# Designing a minibinder for an HK97 gp10 family phage protein

The target is a phage protein of the HK97 gp10 family, or possibly one domain of it. The site combines an exposed strand, neighbouring helices and loops rich in basic residues. All structures and binding outcomes described here come from computation rather than measurement.

Target sequence: MAGGSGRVRVDGLNKAVRALRKSGADMQDMSVLMHAIGMTVVLAARPEAPYLSGALQGTIRAGRGKTKAVVRAGSARVPYAGVEHYGWPAHNIPAHPFLTDALRSQQADIYDQLDRGLMAILAKNGLPD

Starting binder, 82 residues: MKMYAAVVWKKPDGIILVPGYVFDENGNEDKEEAEKLRKKVLKKYKNKDEDEDEDDEVDFEDDDDEDEGLYIDLIIMFKDDD

Predicted starting complex, target first:
């Protein structure tokens, strides 16, 4: 490793992705990391979601991307997620921005999760910082 | 590194990109930078320009075939400092 240090230092997501691709590394670990970040938000968002029948909470899930994390709420059977999130004043529905509130509450944990996750992925693939 | 977030709201008559968020590592929110990001993301989303990066695709296992679903996506992105 670099002299007396065995640590991989992560400067940024795009830099890490470029290094992984140059080494021929499988990007599946990145997908796992992004999904885990999404799940951090999912778990924080579920108790924030408006209580109706519990169905809305059940639609909150994380997608699988490699360079971004996506959290989805709503489905064909629960079509009101957006209305509950942003409100509909003409119909007296107040906003309950449960996804963005969850994101705001989890920022520090997400940054830590990303840094640790990228560092572990780079180290697993033999990449220096 | 900054965290950027945008929300895409799928409605029956189209897709709306709602105001986004930019957070620094100290948790400070920058509304002006968020609006710049929202406009940039909206431009890309409307154009459906797929020649940028295939790693941007995101899979959801639970979507129906004809999902006229009314859903929202919170899209979380990270941008390197330069």
């Amino acid at each position: 490793m670099a002299g007396g240090s065995g640590r991989v230092r992560v400067d940024g997501l795009n830099k890490a992705v470029r290094a992984l691709r140059k080494s021929g590394a499988d990007m599946q670990d990145m997908s796992v990391l992004m999904h885990a970040i999404g799940m951090t938000v999912v778990l924080a968002a579920r108790p924030e979601a408006p209580y109706l029948s519990g169905a809305l909470q059940g639609t909150i899930r994380a997608g699988r991307g490699k360079t971004k994390a996506v959290v989805r709420a709503g489905s064909a059977r629960v079509p009101y997620a957006g209305v509950e999130h942003y409100g509909w004043p003409a119909h007296n529905i107040p906003a309950h921005p449960f996804l963005t509130d969850a994101l705001r509450s989890q920022q520090a944990d997400i940054y830590d999760q990303l840094d640790r996750g990228l560092m572990a992925i780079l180290a697993k693939n033999g990449l220096p910082d | 590194m900054k965290m950027y977030a945008a929300v895409v709201w799928k409605k029956p008559d189209g897709i709306i990109l709602v105001p986004g968020y930019v957070f620094d590592e100290n948790g400070n929110e920058d509304k002006e930078e968020a609006e710049k990001l929202r406009k940039k993301v909206l431009k890309k989303y409307k154009n459906k320009d797929e020649d940028e990066d295939e790693d941007d695709e995101v899979d959801f296992e639970d979507d129906d075939d004809e999902d006229e679903g009314l859903y929202i996506d919170l899209i979380i992105m990270f941008k390197d400092d330069d």

The binder's third strand pairs with the target strand from Ala69 to Ala73. Its first two strands meet target helices around Tyr86 and Tyr111, while a long acidic loop faces target Arg61 and Arg72. Each round modifies the best design so far and is compared with it.

## Round 1: L70K

L70K, in the loop before the third strand, is predicted to stabilize the complex. The leucine packed against target Pro79. Lysine keeps that contact, adds target Ala76 and forms a backbone hydrogen bond with target Ser75. Its long, flexible chain may help the two loops settle together. The change is kept.

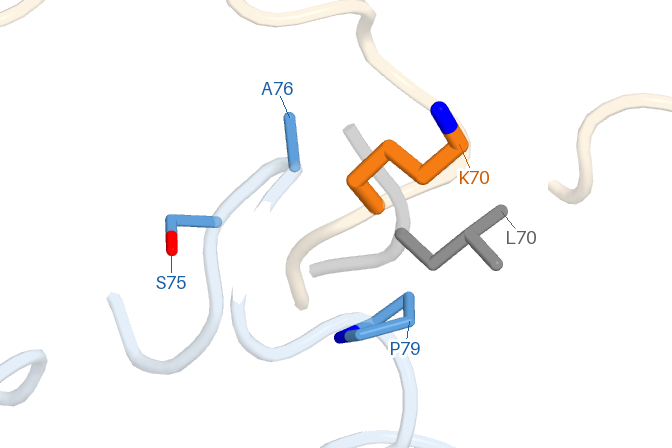
L70K beside target Ser75, Ala76 and Pro79, with the old side chain gray, the new one orange and target residues blue. In every panel, a dashed line is a polar contact in that particular model; only those that persist from model to model count as bonds in the text.

## Round 2: P19E, E25R and D65E

With P19E, E25R and D65E, computed binding goes up. Loop residue 25 still rests on target Tyr111, but as arginine it also forms a salt bridge with target Asp115, which a glutamate would repel. Second-strand residue 19 stays against target Tyr86, and loop residue 65 has no lasting contact in either form. The new charge pair is a plausible cause, though it is not tested alone. All three changes carry forward.

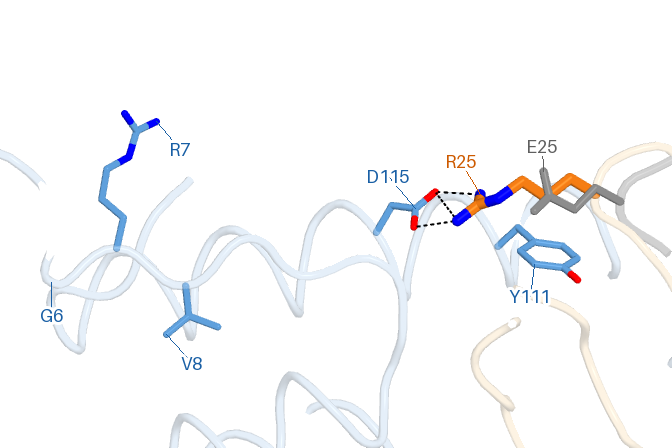
E25R with target Tyr111 and Asp115.

## Round 3: E57L

E57L leaves the modelled interaction about as strong as before. Both side chains only graze target Arg64 and Gly65, so leucine probably finds little to bury at this loop position. The binder retains Glu57.

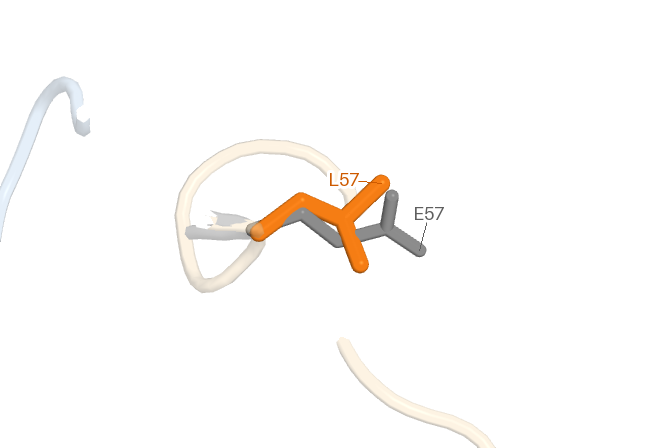
E57L, with no target residue near enough to be drawn.

## Round 4: K10P, Y21N and E57L

Combining K10P, Y21N and E57L makes little difference to computed binding. On the second strand, Tyr21 packed against target Thr100, Leu103 and Arg104; asparagine replaces this with a hydrogen bond to Arg104, which may compensate. First-strand residue 10 stays clear of the target, and residue 57 remains peripheral. None is adopted.

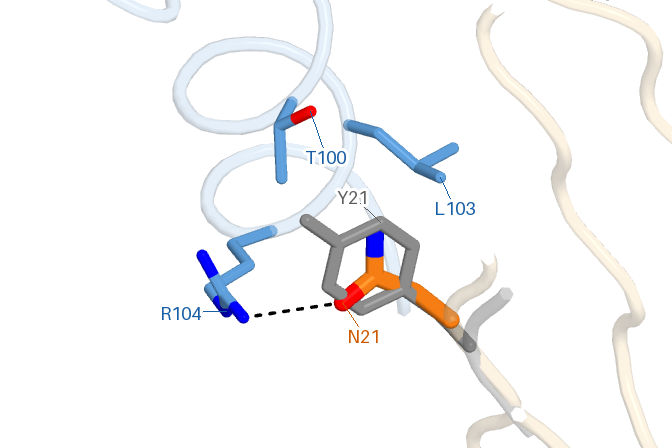
Y21N with target Thr100, Leu103 and Arg104.

## Round 5: R25F, F60Y and I75P

Together, R25F, F60Y and I75P are predicted to destabilize the complex. Phe25 still meets target Tyr111 and adds target Arg7 and Val8, but cannot form the salt bridge. In the acidic loop, Tyr60 loses phenylalanine's contacts with target Arg61 and Ala62. Pro75 gives up close packing on target Val70 and, lacking an amide hydrogen, may disturb the third strand. Any of these could contribute, and the set is dropped.

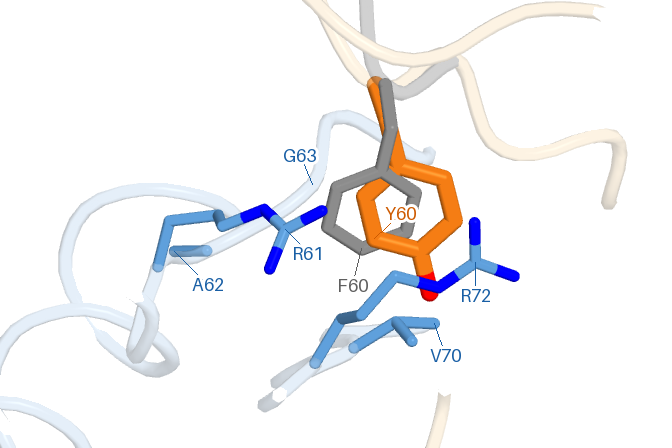
F60Y with target Arg61, Ala62, Gly63, Val70 and Arg72.

## Round 6: M1F, F23V and D73R

The modelled interaction gets weaker with M1F, F23V and D73R. On the third strand, Arg73 turns a salt bridge with target Arg72 into a meeting of like charges. On the second, the smaller Val23 loses packing against target Leu103, Arg104 and Gln107. Terminal Phe1 exchanges packing on target Tyr111 for Val10 and Leu118. Repulsion and lost packing are both reasonable explanations, and the changes are discarded.

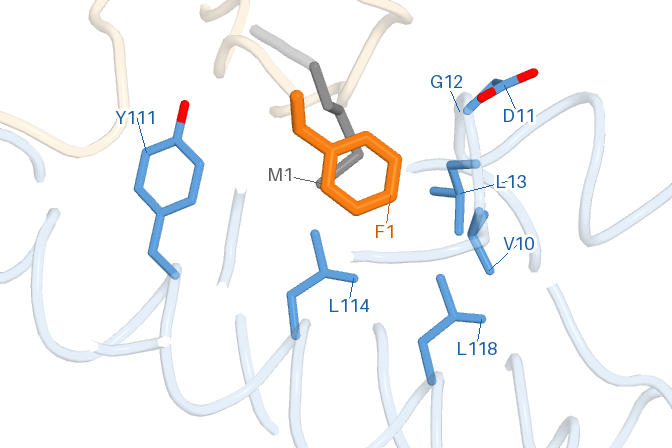
M1F with target Val10, Gly12, Tyr111, Leu114 and Leu118.

## Round 7: W9N, V58H and I72Y

Computed binding goes down after W9N, V58H and I72Y. First-strand Trp9 covered target Gly82, Val83 and Tyr86, whereas asparagine reaches only Tyr86. Loop residue Val58 nestled among target Gly63 to Gly65, Lys68 and Val70; histidine makes no sustained contact. Third-strand Tyr72 preserves the backbone pairing and gains a hydrogen bond to target His85, apparently too little to offset the lost nonpolar packing. The best design so far stands.

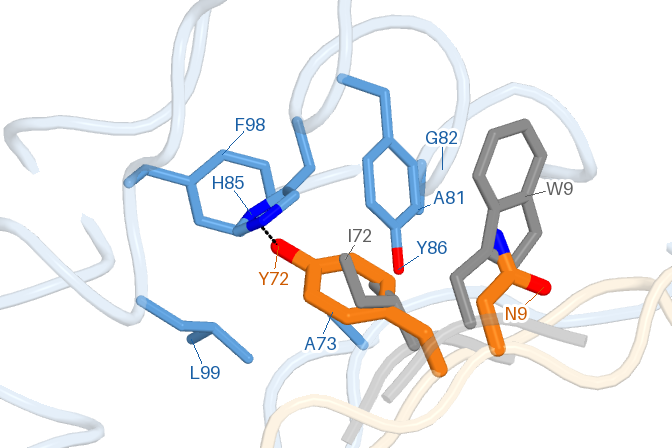
I72Y and W9N with target Ala73, Gly82, His85, Tyr86, Phe98 and Leu99.

## Round 8: E52N, I76M and F78K

Introducing E52N, I76M and F78K weakens the modelled interaction. Third-strand Phe78 occupied a hydrophobic patch of target Leu13, Ile37, Ile110 and Leu114. Lysine, whose charge is costly to bury, leaves it and just brushes target Asn14. Nearby Met76 keeps isoleucine's contacts and adds target Ile37 and Val41, while loop residue 52 stays off the interface. The vacated patch is the likeliest cause, and all three are set aside.

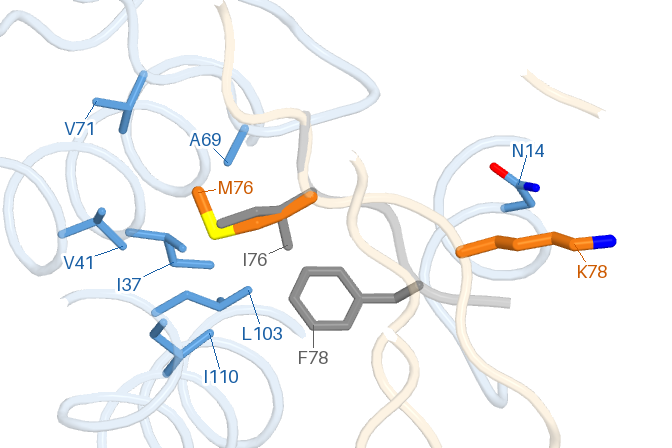
I76M and F78K with target Asn14, Ile37, Val41, Ala69, Leu103 and Ile110.

## Round 9: G69Y

G69Y has no clear effect on computed binding. The loop glycine lay at the fringe of target Pro79, and tyrosine finds no steady partner, so its ring seems to go unused. Glycine stays.

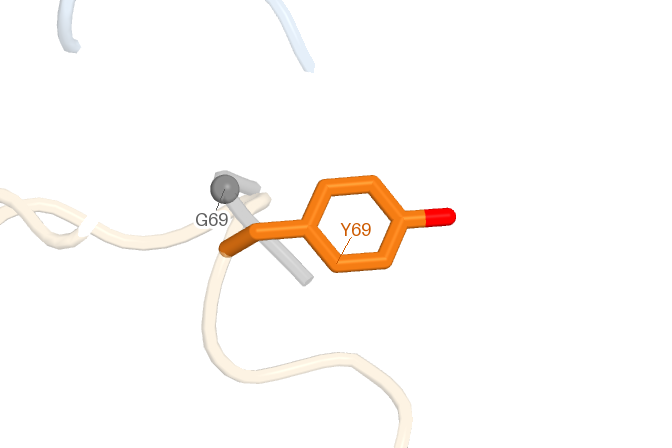
G69Y, with no target residue close enough to appear.

## Round 10: M3Y, D53A and F60L

The changes M3Y, D53A and F60L are predicted to make the complex less stable. First-strand Tyr3 keeps methionine's contacts with target Gln107, Ile110 and Tyr111, adding packing and a hydrogen bond at target Leu103. Loop residue 53 has no steady contact either way. Leu60, however, loses target Arg61, Ala62 and Val70, suggesting that it covers this surface less well than a flat ring. The set is not retained.

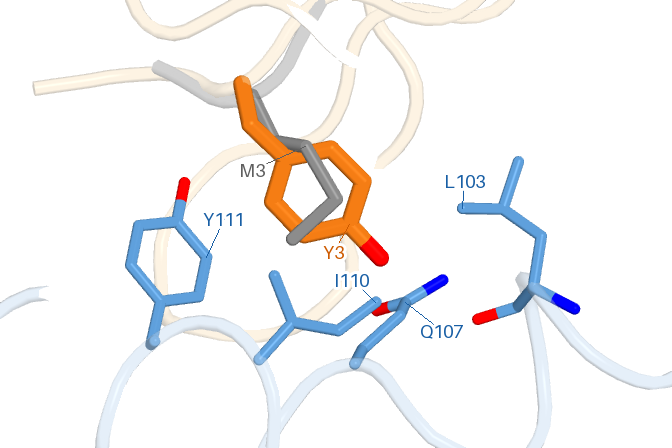
M3Y with target Leu103, Gln107, Ile110 and Tyr111.

## Round 11: Y4L, L17T and D73E

With Y4L, L17T and D73E, the modelled interaction gets stronger. First-strand residue 4 remains off the interface, and second-strand residue 17 still touches target Tyr86. Glu73, like aspartate, packs on target Val70 and forms a salt bridge with target Arg72. Elsewhere, binder Glu61 gains a salt bridge with target Arg64, while binder Ile72 loses some packing. Glutamate's longer reach may help, but the contacts do not clearly explain the gain. All three changes are kept.

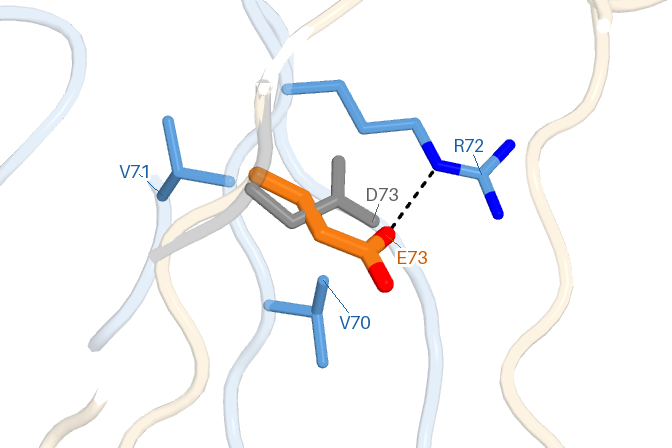
D73E with target Val70, Val71 and Arg72.

## Round 12: E29Q

After E29Q, computed binding is essentially level. The neutral amide loses this loop residue's salt bridge with target Arg104, suggesting that the pair contributes little, as is common for solvent-exposed charges. Glu29 remains.

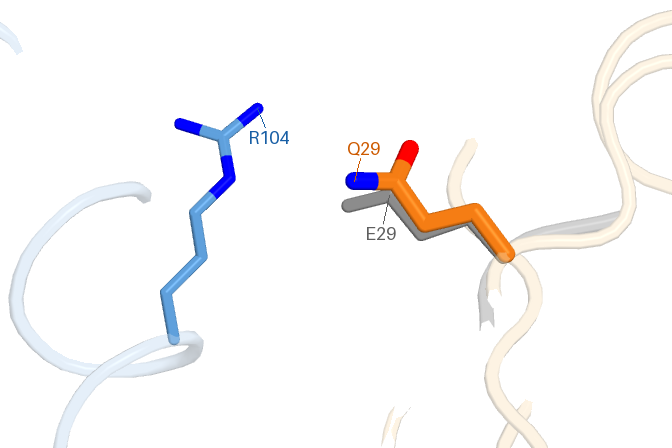
E29Q with target Arg104.

## Round 13: F23L, F60W and D67N

F23L, F60W and D67N leave predicted stability much as it was. Leu23 keeps target Gln107 but loses Leu103. Trp60 preserves all of phenylalanine's contacts and adds target Val71, unlike the tyrosine and leucine variants. In the same loop, Asn67 reproduces aspartate's contacts with target Ser75 and Ala76. The interface is largely conserved, and the changes are not carried forward.

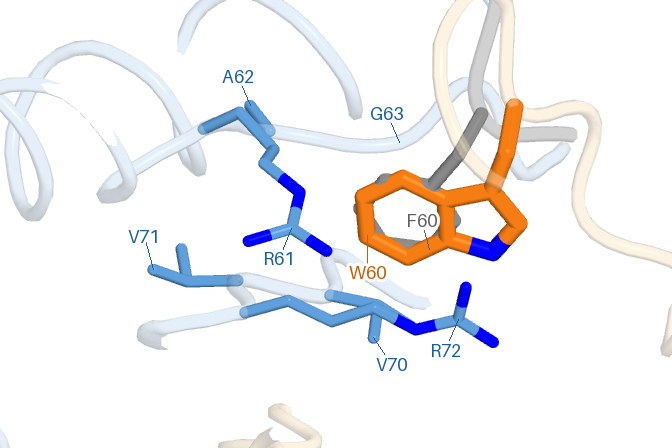
F60W with target Arg61 to Gly63 and Val70 to Arg72.

## Round 14: E19M, D67E and K70A

The modelled interaction holds roughly steady with E19M, D67E and K70A. Met19 still packs on target Tyr86, while Glu67 loses the hydrogen bond to target Ala76. Ala70 gives up target Ala76 and Pro79 but retains the backbone bond to target Ser75. That bond, absent with leucine, may therefore matter more than lysine's charge or length. The best design so far is unchanged.

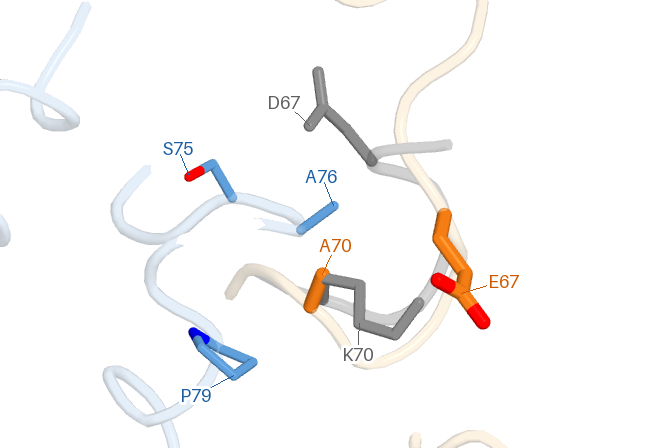
K70A and D67E with target Ser75, Ala76 and Pro79.

## Round 15: D59W

D59W neither raises nor lowers computed binding appreciably. This loop residue keeps its backbone hydrogen bond with target Arg64, and the indole adds packing on that arginine. The main chain probably supplies the useful contact, and Asp59 stays.

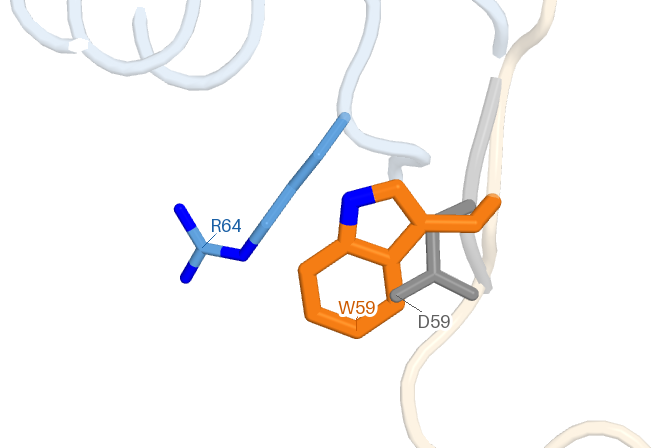
D59W with target Arg64.

## Round 16: R25M, D67Y and D80H

R25M, D67Y and D80H lower the predicted stability of the complex. Met25 keeps target Tyr111 but loses the salt bridge to target Asp115 and a hydrogen bond to target Val10. Tyr67 loses target Ser75 and Ala76. Near the binder's C-terminus, Asp80 hydrogen-bonded to the backbone of target Leu13, Asn14 and Lys15, at a helix start where a carboxylate is well suited; histidine contacts target Asp11 instead. These losses cannot be separated, and the changes are dropped.

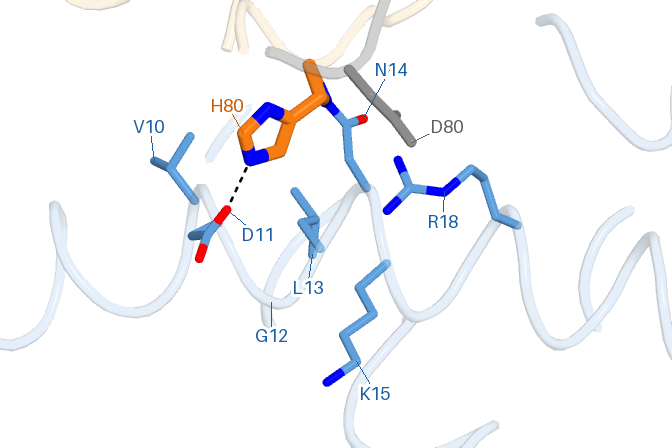
D80H with target Asp11, Gly12, Leu13, Asn14 and Lys15.

## The final design and what the target favors

The best design overall comes from round 11 and carries Y4L, L17T, P19E, E25R, D65E, L70K and D73E. Its computed binding is far stronger than the starting binder's, and its interface is predicted with confidence.

Final sequence: MKMLAAVVWKKPDGIITVEGYVFDRNGNEDKEEAEKLRKKVLKKYKNKDEDEDEDDEVDFEDDDEEDEGKYIELIIMFKDDD

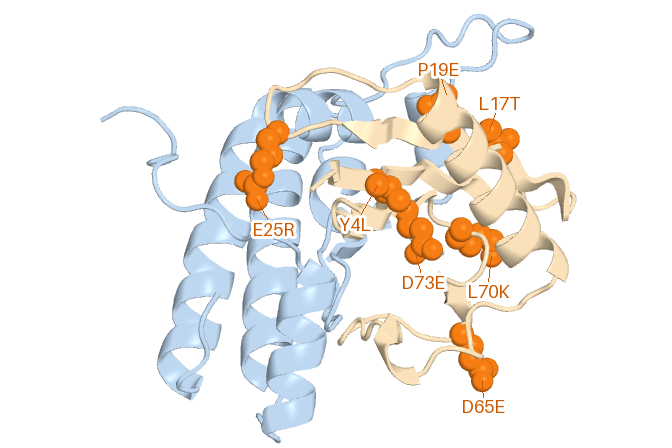
The final complex, with the target pale blue, the binder pale orange and side chains that differ from the start as orange spheres.

The predictions favor a binder strand paired with target Ala69 to Ala73, with hydrophobic Ile72, Leu74 and Ile76 facing the helices. Around it, they favor binder Phe78 in the patch by target Leu114, Trp9 over target Gly82 to Tyr86, and compact Val58 beside target Val70. Phenylalanine or tryptophan appears to suit position 60, and phenylalanine or leucine position 23.

The favored polar contacts are binder Arg25 with target Asp115, an acid at 73 facing target Arg72, Asp80 at the helix beginning with target Leu13, and a backbone bond from residue 70 to target Ser75. Most of these preferences are inferred from grouped changes and remain tentative.

The models argue against positive charge at binder positions 73 or 78, proline in the pairing strand, and small replacements for the contacting aromatics. Extra hydrophobic surface at loop positions 57, 59 and 69 brings no predicted benefit.